# Substitutions in a nanobody against a MoaD/ThiS family protein

A loop glutamate, carrying its negative charge beside the hydrophobic side chains of several strands, marked the site studied on this MoaD/ThiS family protein from the TACK group of archaea. All structures and binding outcomes here came from a predictive model, and none was measured experimentally.

Target sequence: MSRTETQQLGTEVIVRLIGVLASAAGNRELRLDTASIATVADLVRELLRTVNNPLFESYLVEAGTKDPRPNVIILLNEQDCNMFSGLNTRIEGTTVVTIIPVAHGG

Starting nanobody: QVQLVESGGALVQPGGSLRLSCAASGRISDIVLIRWYRQAPGKEREWVAYIVLRYDEPLYEDSVKGRFTISRDDARNTVYLQMNSLKPEDTAVYYCAALAYRGGLYPTYWGQGTQVTVSS

Backbone model:
């Protein structure tokens, strides 16, 4: 919806951060434009760029690989769908993304 | 690896209350969250509420906010769903599910379900 030529500024990815992610980001919720976000991989890249905080990065992704899967669970629209899909899972339209740090100590 | 047993489903009148239980056993330290789903006849299963255990942080689907509350009893490894102001549209089989994390994998474990019927 929204503007035709622009990067769909009328649609947003709403990221809800749980626990230490929220503390490190300084926000429990972030709104990202969909312009550069087609997949979960794109979402992670854009989130790292937007927050721009090394502590947040260390909670979100594995060092070296920048892979989020060892560190967090990512839910799309609060449903169990795509939790085992790779980073190529598509994000379409306005989406609520909940990111949950996995427990340490195991 | 993780086993879940729901209980507490019953027939109740509109406006009534009911508490469901989800008792967990096995590798419970692997559990990241416990989620309640429901499935009404002829409908797809939908999420209702969940709790992120490490942070004791509950989340609720909009249609149940203010009516349903998740709580827990860690001594019994049990999560509860307190359902108040029940409506006929809450009639469904309720399932609990555990999303775990172990060794880079995110397995989901399901209970067998418990029937809730809201009817005069």

Residues are numbered sequentially along each chain, not by an antibody scheme. The nanobody's three binding loops, CDR1 to CDR3, covered that glutamate, Glu78, and target strand residues Ile18, Ile73 and Ile100. Each mutant was made from the working design, the best so far, and replaced it only when predicted to be better.

1. Y55R replaced a CDR2 tyrosine that lay against target Gly19 and Pro101. The predicted loss was large. The model could not place the mutant reliably, perhaps because a flexible, charged chain was a poor substitute for a flat ring on this nonpolar patch.

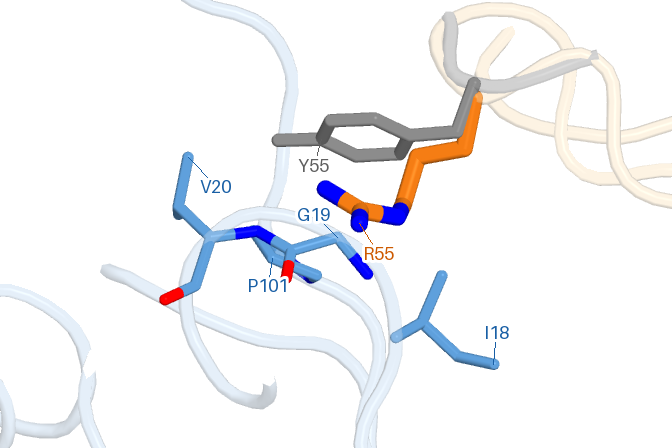
Y55R is overlaid on the earlier pose, with the old side chain gray, the new one orange and target Ile18, Gly19, Val20 and Pro101 blue. These views use one predicted model apiece and draw its polar contacts as dashes; the description keeps to bonds found in a majority of the models.

2. R35S and Y101F came together. Binder Arg35 had hydrogen-bonded to the target's Glu78 backbone and formed a salt bridge with Asp80, while binder Tyr101 had bonded to the target's Pro70 backbone and touched Val102. The mutant was a poorer predicted binder. Serine made no lasting contact, phenylalanine kept only Val102, and binder Tyr37 and Tyr50 lost their bonds to target Asp80 and Glu78, respectively. Lost polar contacts probably mattered, though neither substitution was tested alone.

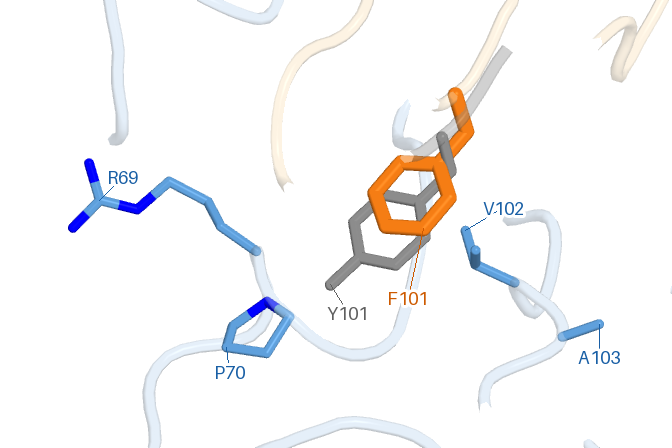
Y101F is shown beside target Arg69, Pro70, Val102 and Ala103.

3. L33F, Y101R and L105P changed a leucine that grazed target Ile100, the tyrosine at target Pro70 and Val102, and a leucine with no steady partner. Together they were predicted to improve binding, and all were kept. Phe33 settled against target Ile100, Arg101 touched target Val102 and bonded to the Ala103 backbone, and Pro105 stayed free. Binder Tyr55 also reached target Val20, while Tyr37 lost its bond to target Asp80. Fuller hydrophobic packing may have helped, but the credit could not be divided.

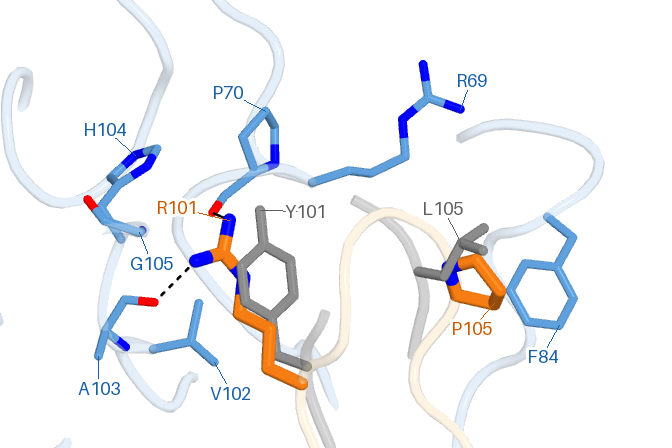
Y101R and L105P appear with target residues including Pro70, Phe84, Val102 and Ala103.

4. R35K exchanged the CDR1 arginine, which now held target Glu78 by both a backbone hydrogen bond and a salt bridge. The predicted effect was strongly negative. Lysine kept the hydrogen bond but lost the bridge, suggesting that arginine's longer reach and forked tip mattered beyond its charge.

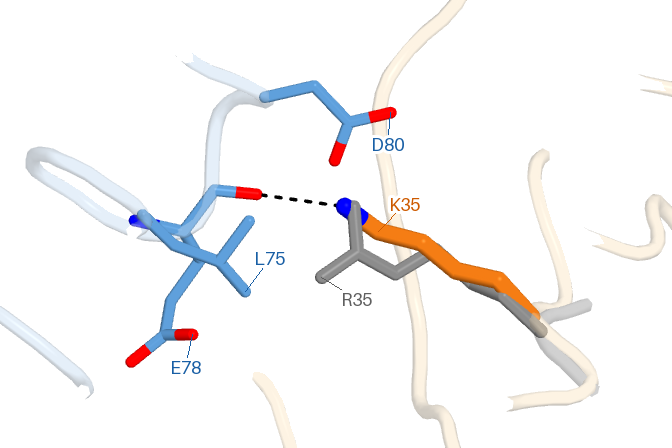
R35K is drawn with target Leu75, Glu78 and Asp80.

5. V52L and R101M altered a valine resting on target Ile18 and Ile100 and the arginine at target Val102 and Ala103. By the model, this mutant was far less likely to bind. No dependable complex emerged, so crowding by leucine and methionine's inability to donate a side-chain hydrogen bond remained guesses.

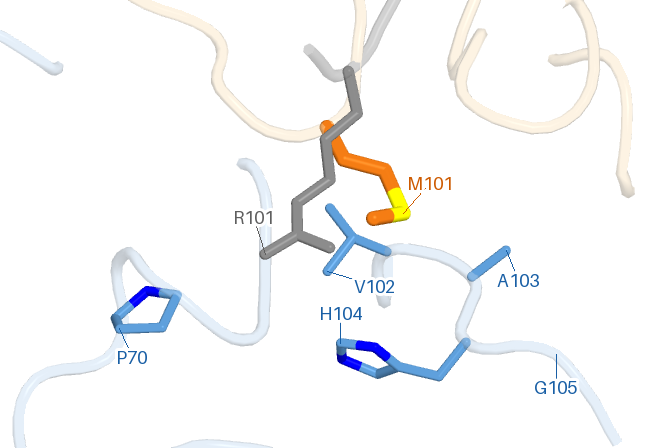
R101M is shown near target Pro70, Val102, Ala103 and His104.

6. Y50F and Y106R replaced two tyrosines. The first had lain against target Leu75 and Glu78, hydrogen-bonding to the latter, and the second had covered target Ile73 and Val102. A large predicted loss followed, with the binding orientation uncertain. Removing the hydroxyl that held Glu78, or bringing a charge to nonpolar residues, could have been responsible.

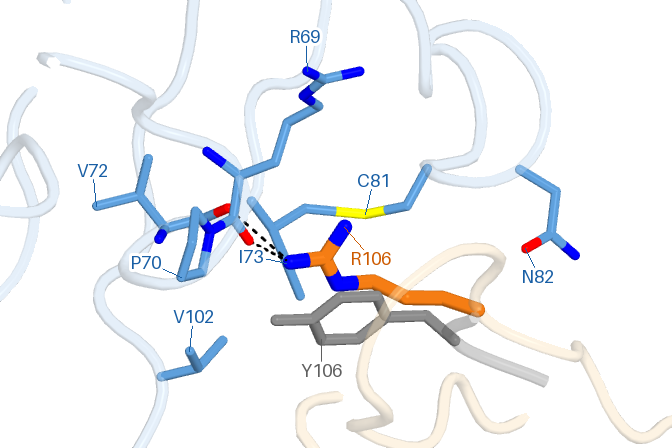
Y106R appears among target residues including Arg69, Val72, Ile73 and Val102.

7. R35Y, Y50E and Y55H changed both hydrogen-bond partners of target Glu78 and the ring over target Gly19, Val20 and Pro101. They were predicted to impair binding severely. The model found no convincing arrangement, and one plausible contributor was repulsion between the new glutamate and Glu78.

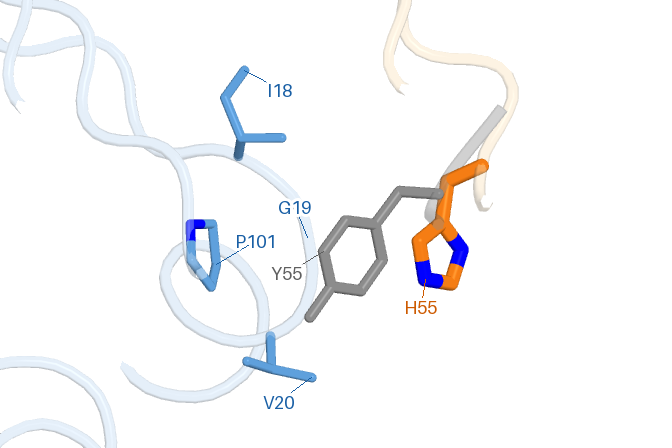
Y55H is superimposed on the earlier pose beside target Ile18, Gly19, Val20 and Pro101.

8. Y106V shortened the CDR3 side chain lying on target Ile73 and Val102. Predicted binding was essentially unchanged, and the working design kept its tyrosine. Valine had no persistent contact, which implied that the ring's packing contributed little overall.

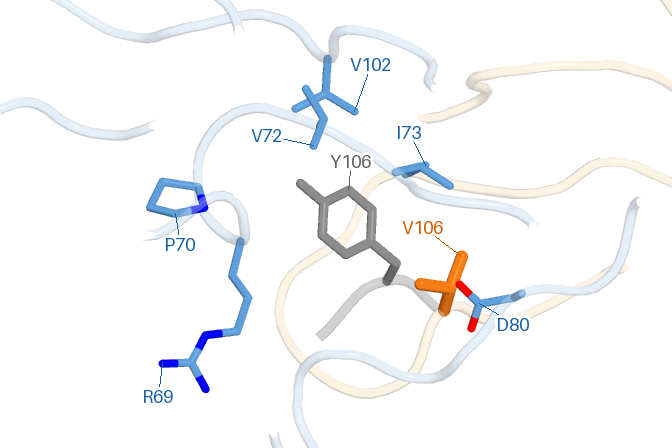
Y106V is drawn with target residues including Ile73, Asp80 and Val102.

9. P58T replaced a CDR2 proline that had no regular contact with the target. The result was a predicted gain, and the substitution was carried forward. Threonine did not engage the target either, although binder Tyr55 gained contact with target Ile18. Removing proline's backbone constraint may have let the loop adjust, but direct contacts did not explain the gain.

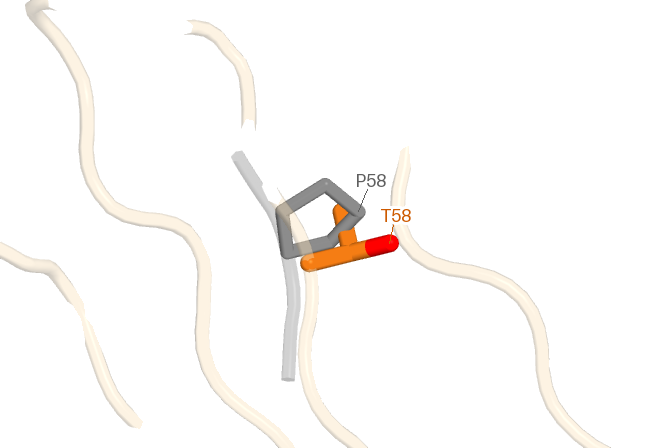
P58T is shown with no target residue near enough to draw.

10. Y50A and Y55N removed one ring from target Leu75 and Glu78 and another from target Ile18, Gly19, Val20 and Pro101. This was a much poorer predicted binder. Its position on the target was unresolved, probably because the small replacements left too much surface uncovered.

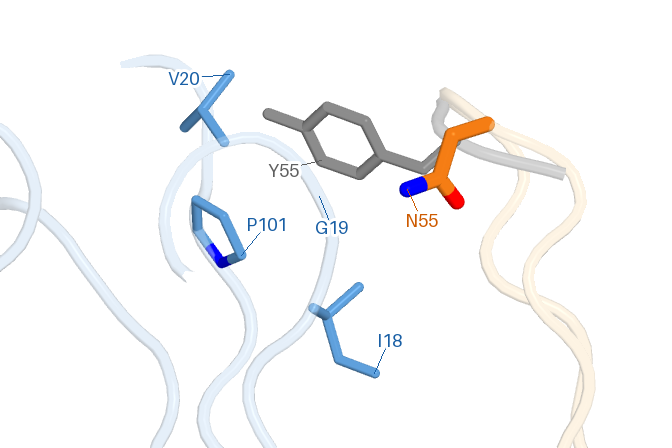
Y55N is laid over the earlier pose near target Ile18, Gly19, Val20 and Pro101.

11. Y50W and V52F enlarged the tyrosine at target Leu75 and Glu78 and the valine at target Ile18 and Ile100. The predicted loss was substantial. Tryptophan touched target Leu75 and Thr98 but gave up Glu78, while phenylalanine kept both isoleucines. Binder Phe33 gained target Leu75, and binder Tyr55 lost target Ile18. Extra bulk apparently could not repay the missing hydrogen bond and may have displaced neighbours.

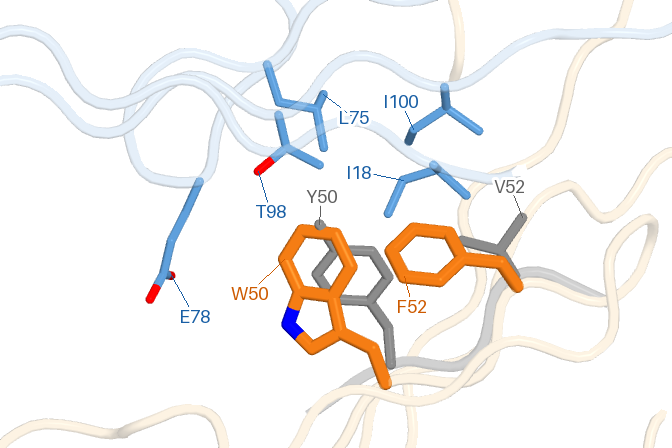
Y50W and V52F appear with target Ile18, Leu75, Glu78, Thr98 and Ile100.

12. R35L, R101T and Y106D replaced the arginine holding target Glu78, the arginine now at target Pro70 and Val102, and the tyrosine on target Ile73. The model made binding far less likely and offered no trustworthy placement. Removing two positive charges and adding a negative one plausibly clashed with a site containing Glu78 and Asp80.

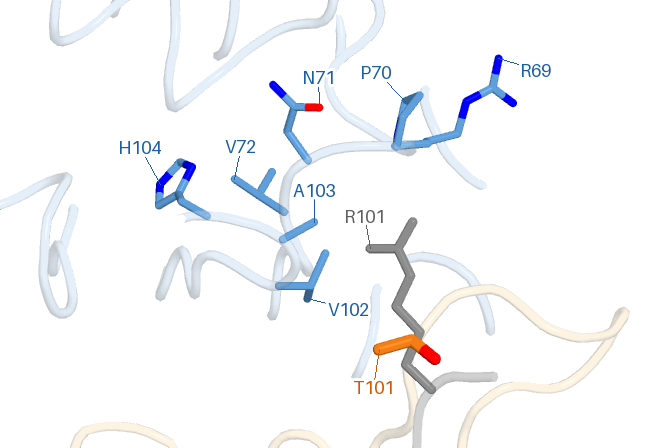
R101T is shown among target residues including Arg69, Pro70, Val102 and Ala103.

13. Y50H, E57T and L99F were combined. Tyr50 had engaged target Leu75 and Glu78, and Leu99 had touched target Ile73. Binder Glu57 had contacted target Ile18, bonded to the Gly19 backbone and paired with Arg28. The predicted effect was sharply negative. With no reliable structure, the loss of the charge facing Arg28 was only one candidate cause.

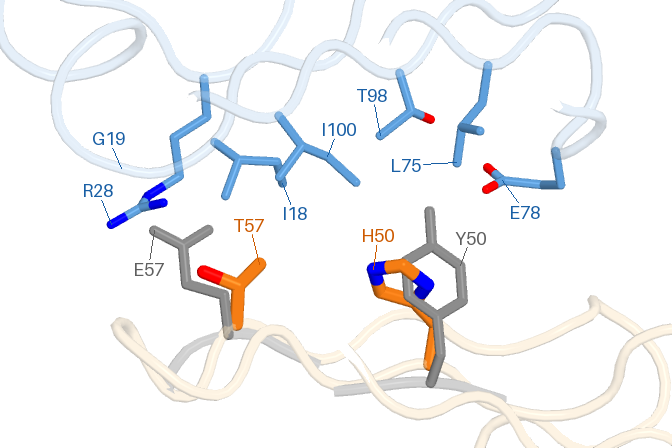
Y50H and E57T are overlaid on the earlier pose with target residues including Ile18, Arg28, Leu75 and Glu78.

14. F33G removed the CDR1 side chain resting on target Ile100. This alone was predicted to impair binding greatly. The model no longer settled on a complex, perhaps because glycine left a cavity and loosened the loop.

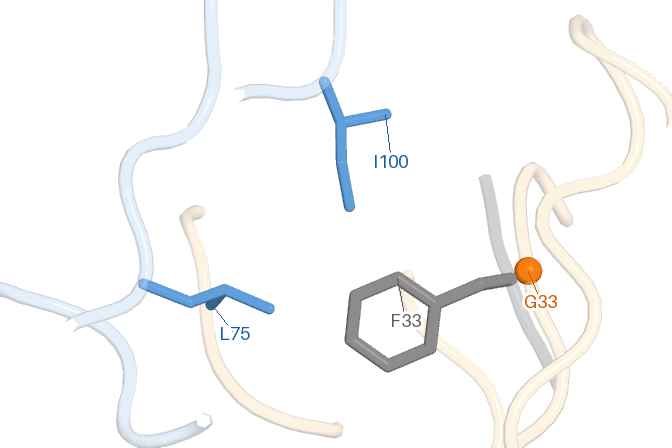
F33G is superimposed on the earlier pose beside target Leu75 and Ile100.

15. R101Y and Y106T changed the arginine at target Pro70 and Val102 and the tyrosine on target Ile73. The mutant was a better predicted binder and became the working design. Tyr101 bonded to the backbones of target Arg69 and Pro70 and nestled against Pro70, Phe84 and Val102. Thr106 kept target Ile73 and added a hydrogen bond to Asp80, while binder Phe33 and Leu99 reached target Leu75 and Asp80, respectively. The smaller threonine may have let Tyr101 sit more snugly than it had at the start.

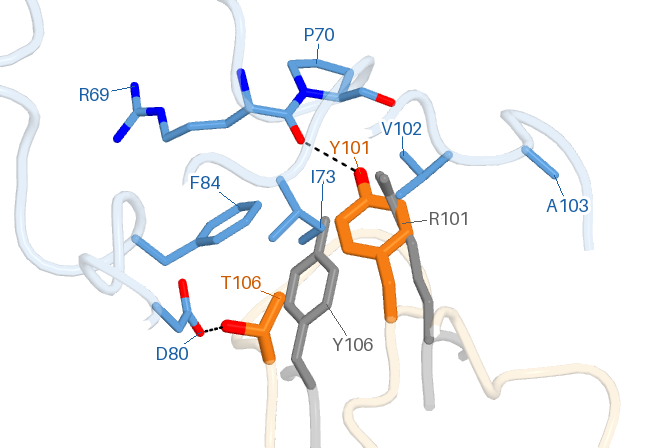
R101Y and Y106T appear with target residues including Arg69, Pro70, Ile73, Asp80 and Phe84.

16. Y50V changed only the tyrosine that touched target Leu75 and hydrogen-bonded to Glu78. A heavy predicted loss resulted, and the nanobody's placement became doubtful. Valine presumably lacked both the reach and the hydroxyl needed, consistent with the losses in every other mutant that replaced Tyr50.

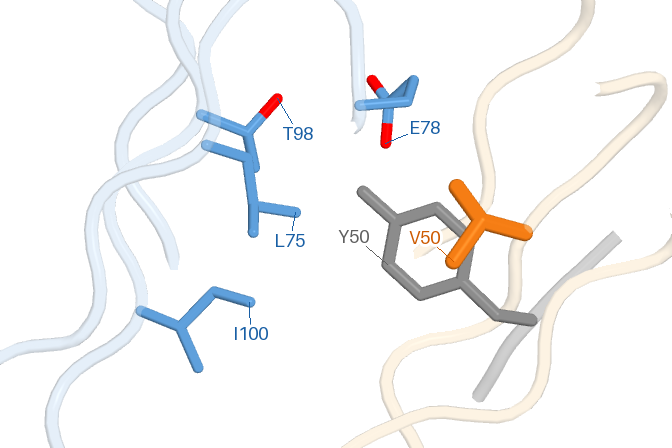
Y50V is drawn with target Leu75, Glu78, Thr98 and Ile100.

17. R54L, Y101R and P105L replaced an arginine on target Ala103, the tyrosine at target Arg69, Pro70, Phe84 and Val102, and a proline that skimmed Phe84. The predicted effect was negative. Neither leucine held a contact, and Arg101 kept the backbone bonds without the ring's packing. Reduced packing was the likely cause, though it could not be assigned to one position.

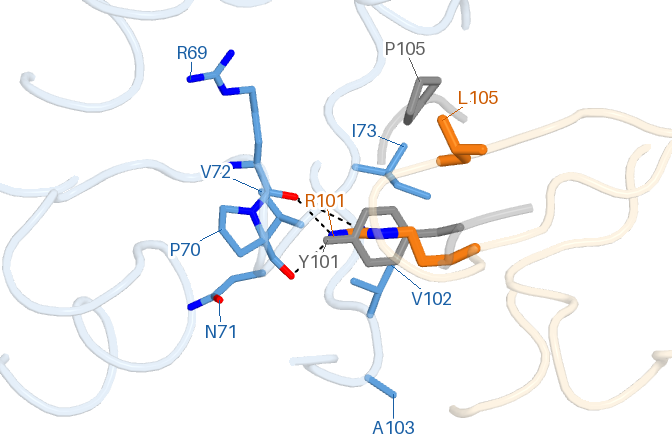
Y101R and P105L are shown near target residues including Arg69, Pro70 and Val102.

The best design overall came from mutant 15. It carried L33F, P58T, L105P and Y106T, with position 101 back at tyrosine, and was a far better predicted binder than the start, with a confidently modelled interface.

Final nanobody: QVQLVESGGALVQPGGSLRLSCAASGRISDIVFIRWYRQAPGKEREWVAYIVLRYDETLYEDSVKGRFTISRDDARNTVYLQMNSLKPEDTAVYYCAALAYRGGPTPTYWGQGTQVTVSS

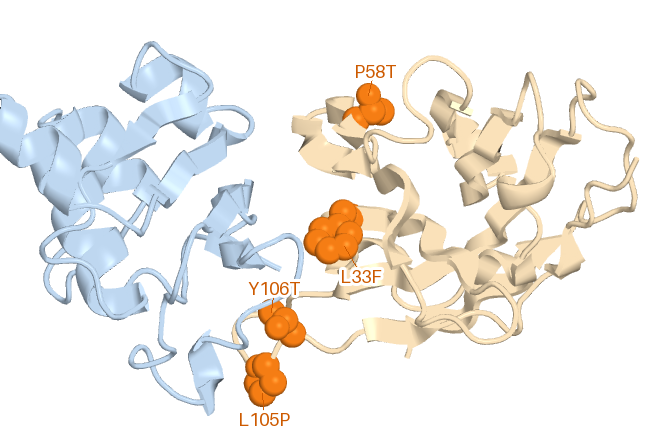
The final complex is shown with the target pale blue, the binder pale orange and side chains that differ from the start as orange spheres.

The predictions favored a binder that held target Glu78 with Arg35 and Tyr50 and covered the nonpolar surface with rings, Phe33 on target Leu75 and Ile100 and Tyr55 on target Gly19, Val20 and Pro101. Single substitutions supported each of these four positions. Evidence from combined substitutions also favored a compact Val52, an acidic Glu57 opposite target Arg28, and Tyr101 paired with a small, polar Thr106 that reached target Asp80. Threonine was preferred to proline at binder position 58, apparently indirectly. The changes to avoid were removing the rings at 33, 50 or 55, enlarging 50 and 52 together, and giving up either side-chain interaction with Glu78, even through a swap as mild as arginine to lysine.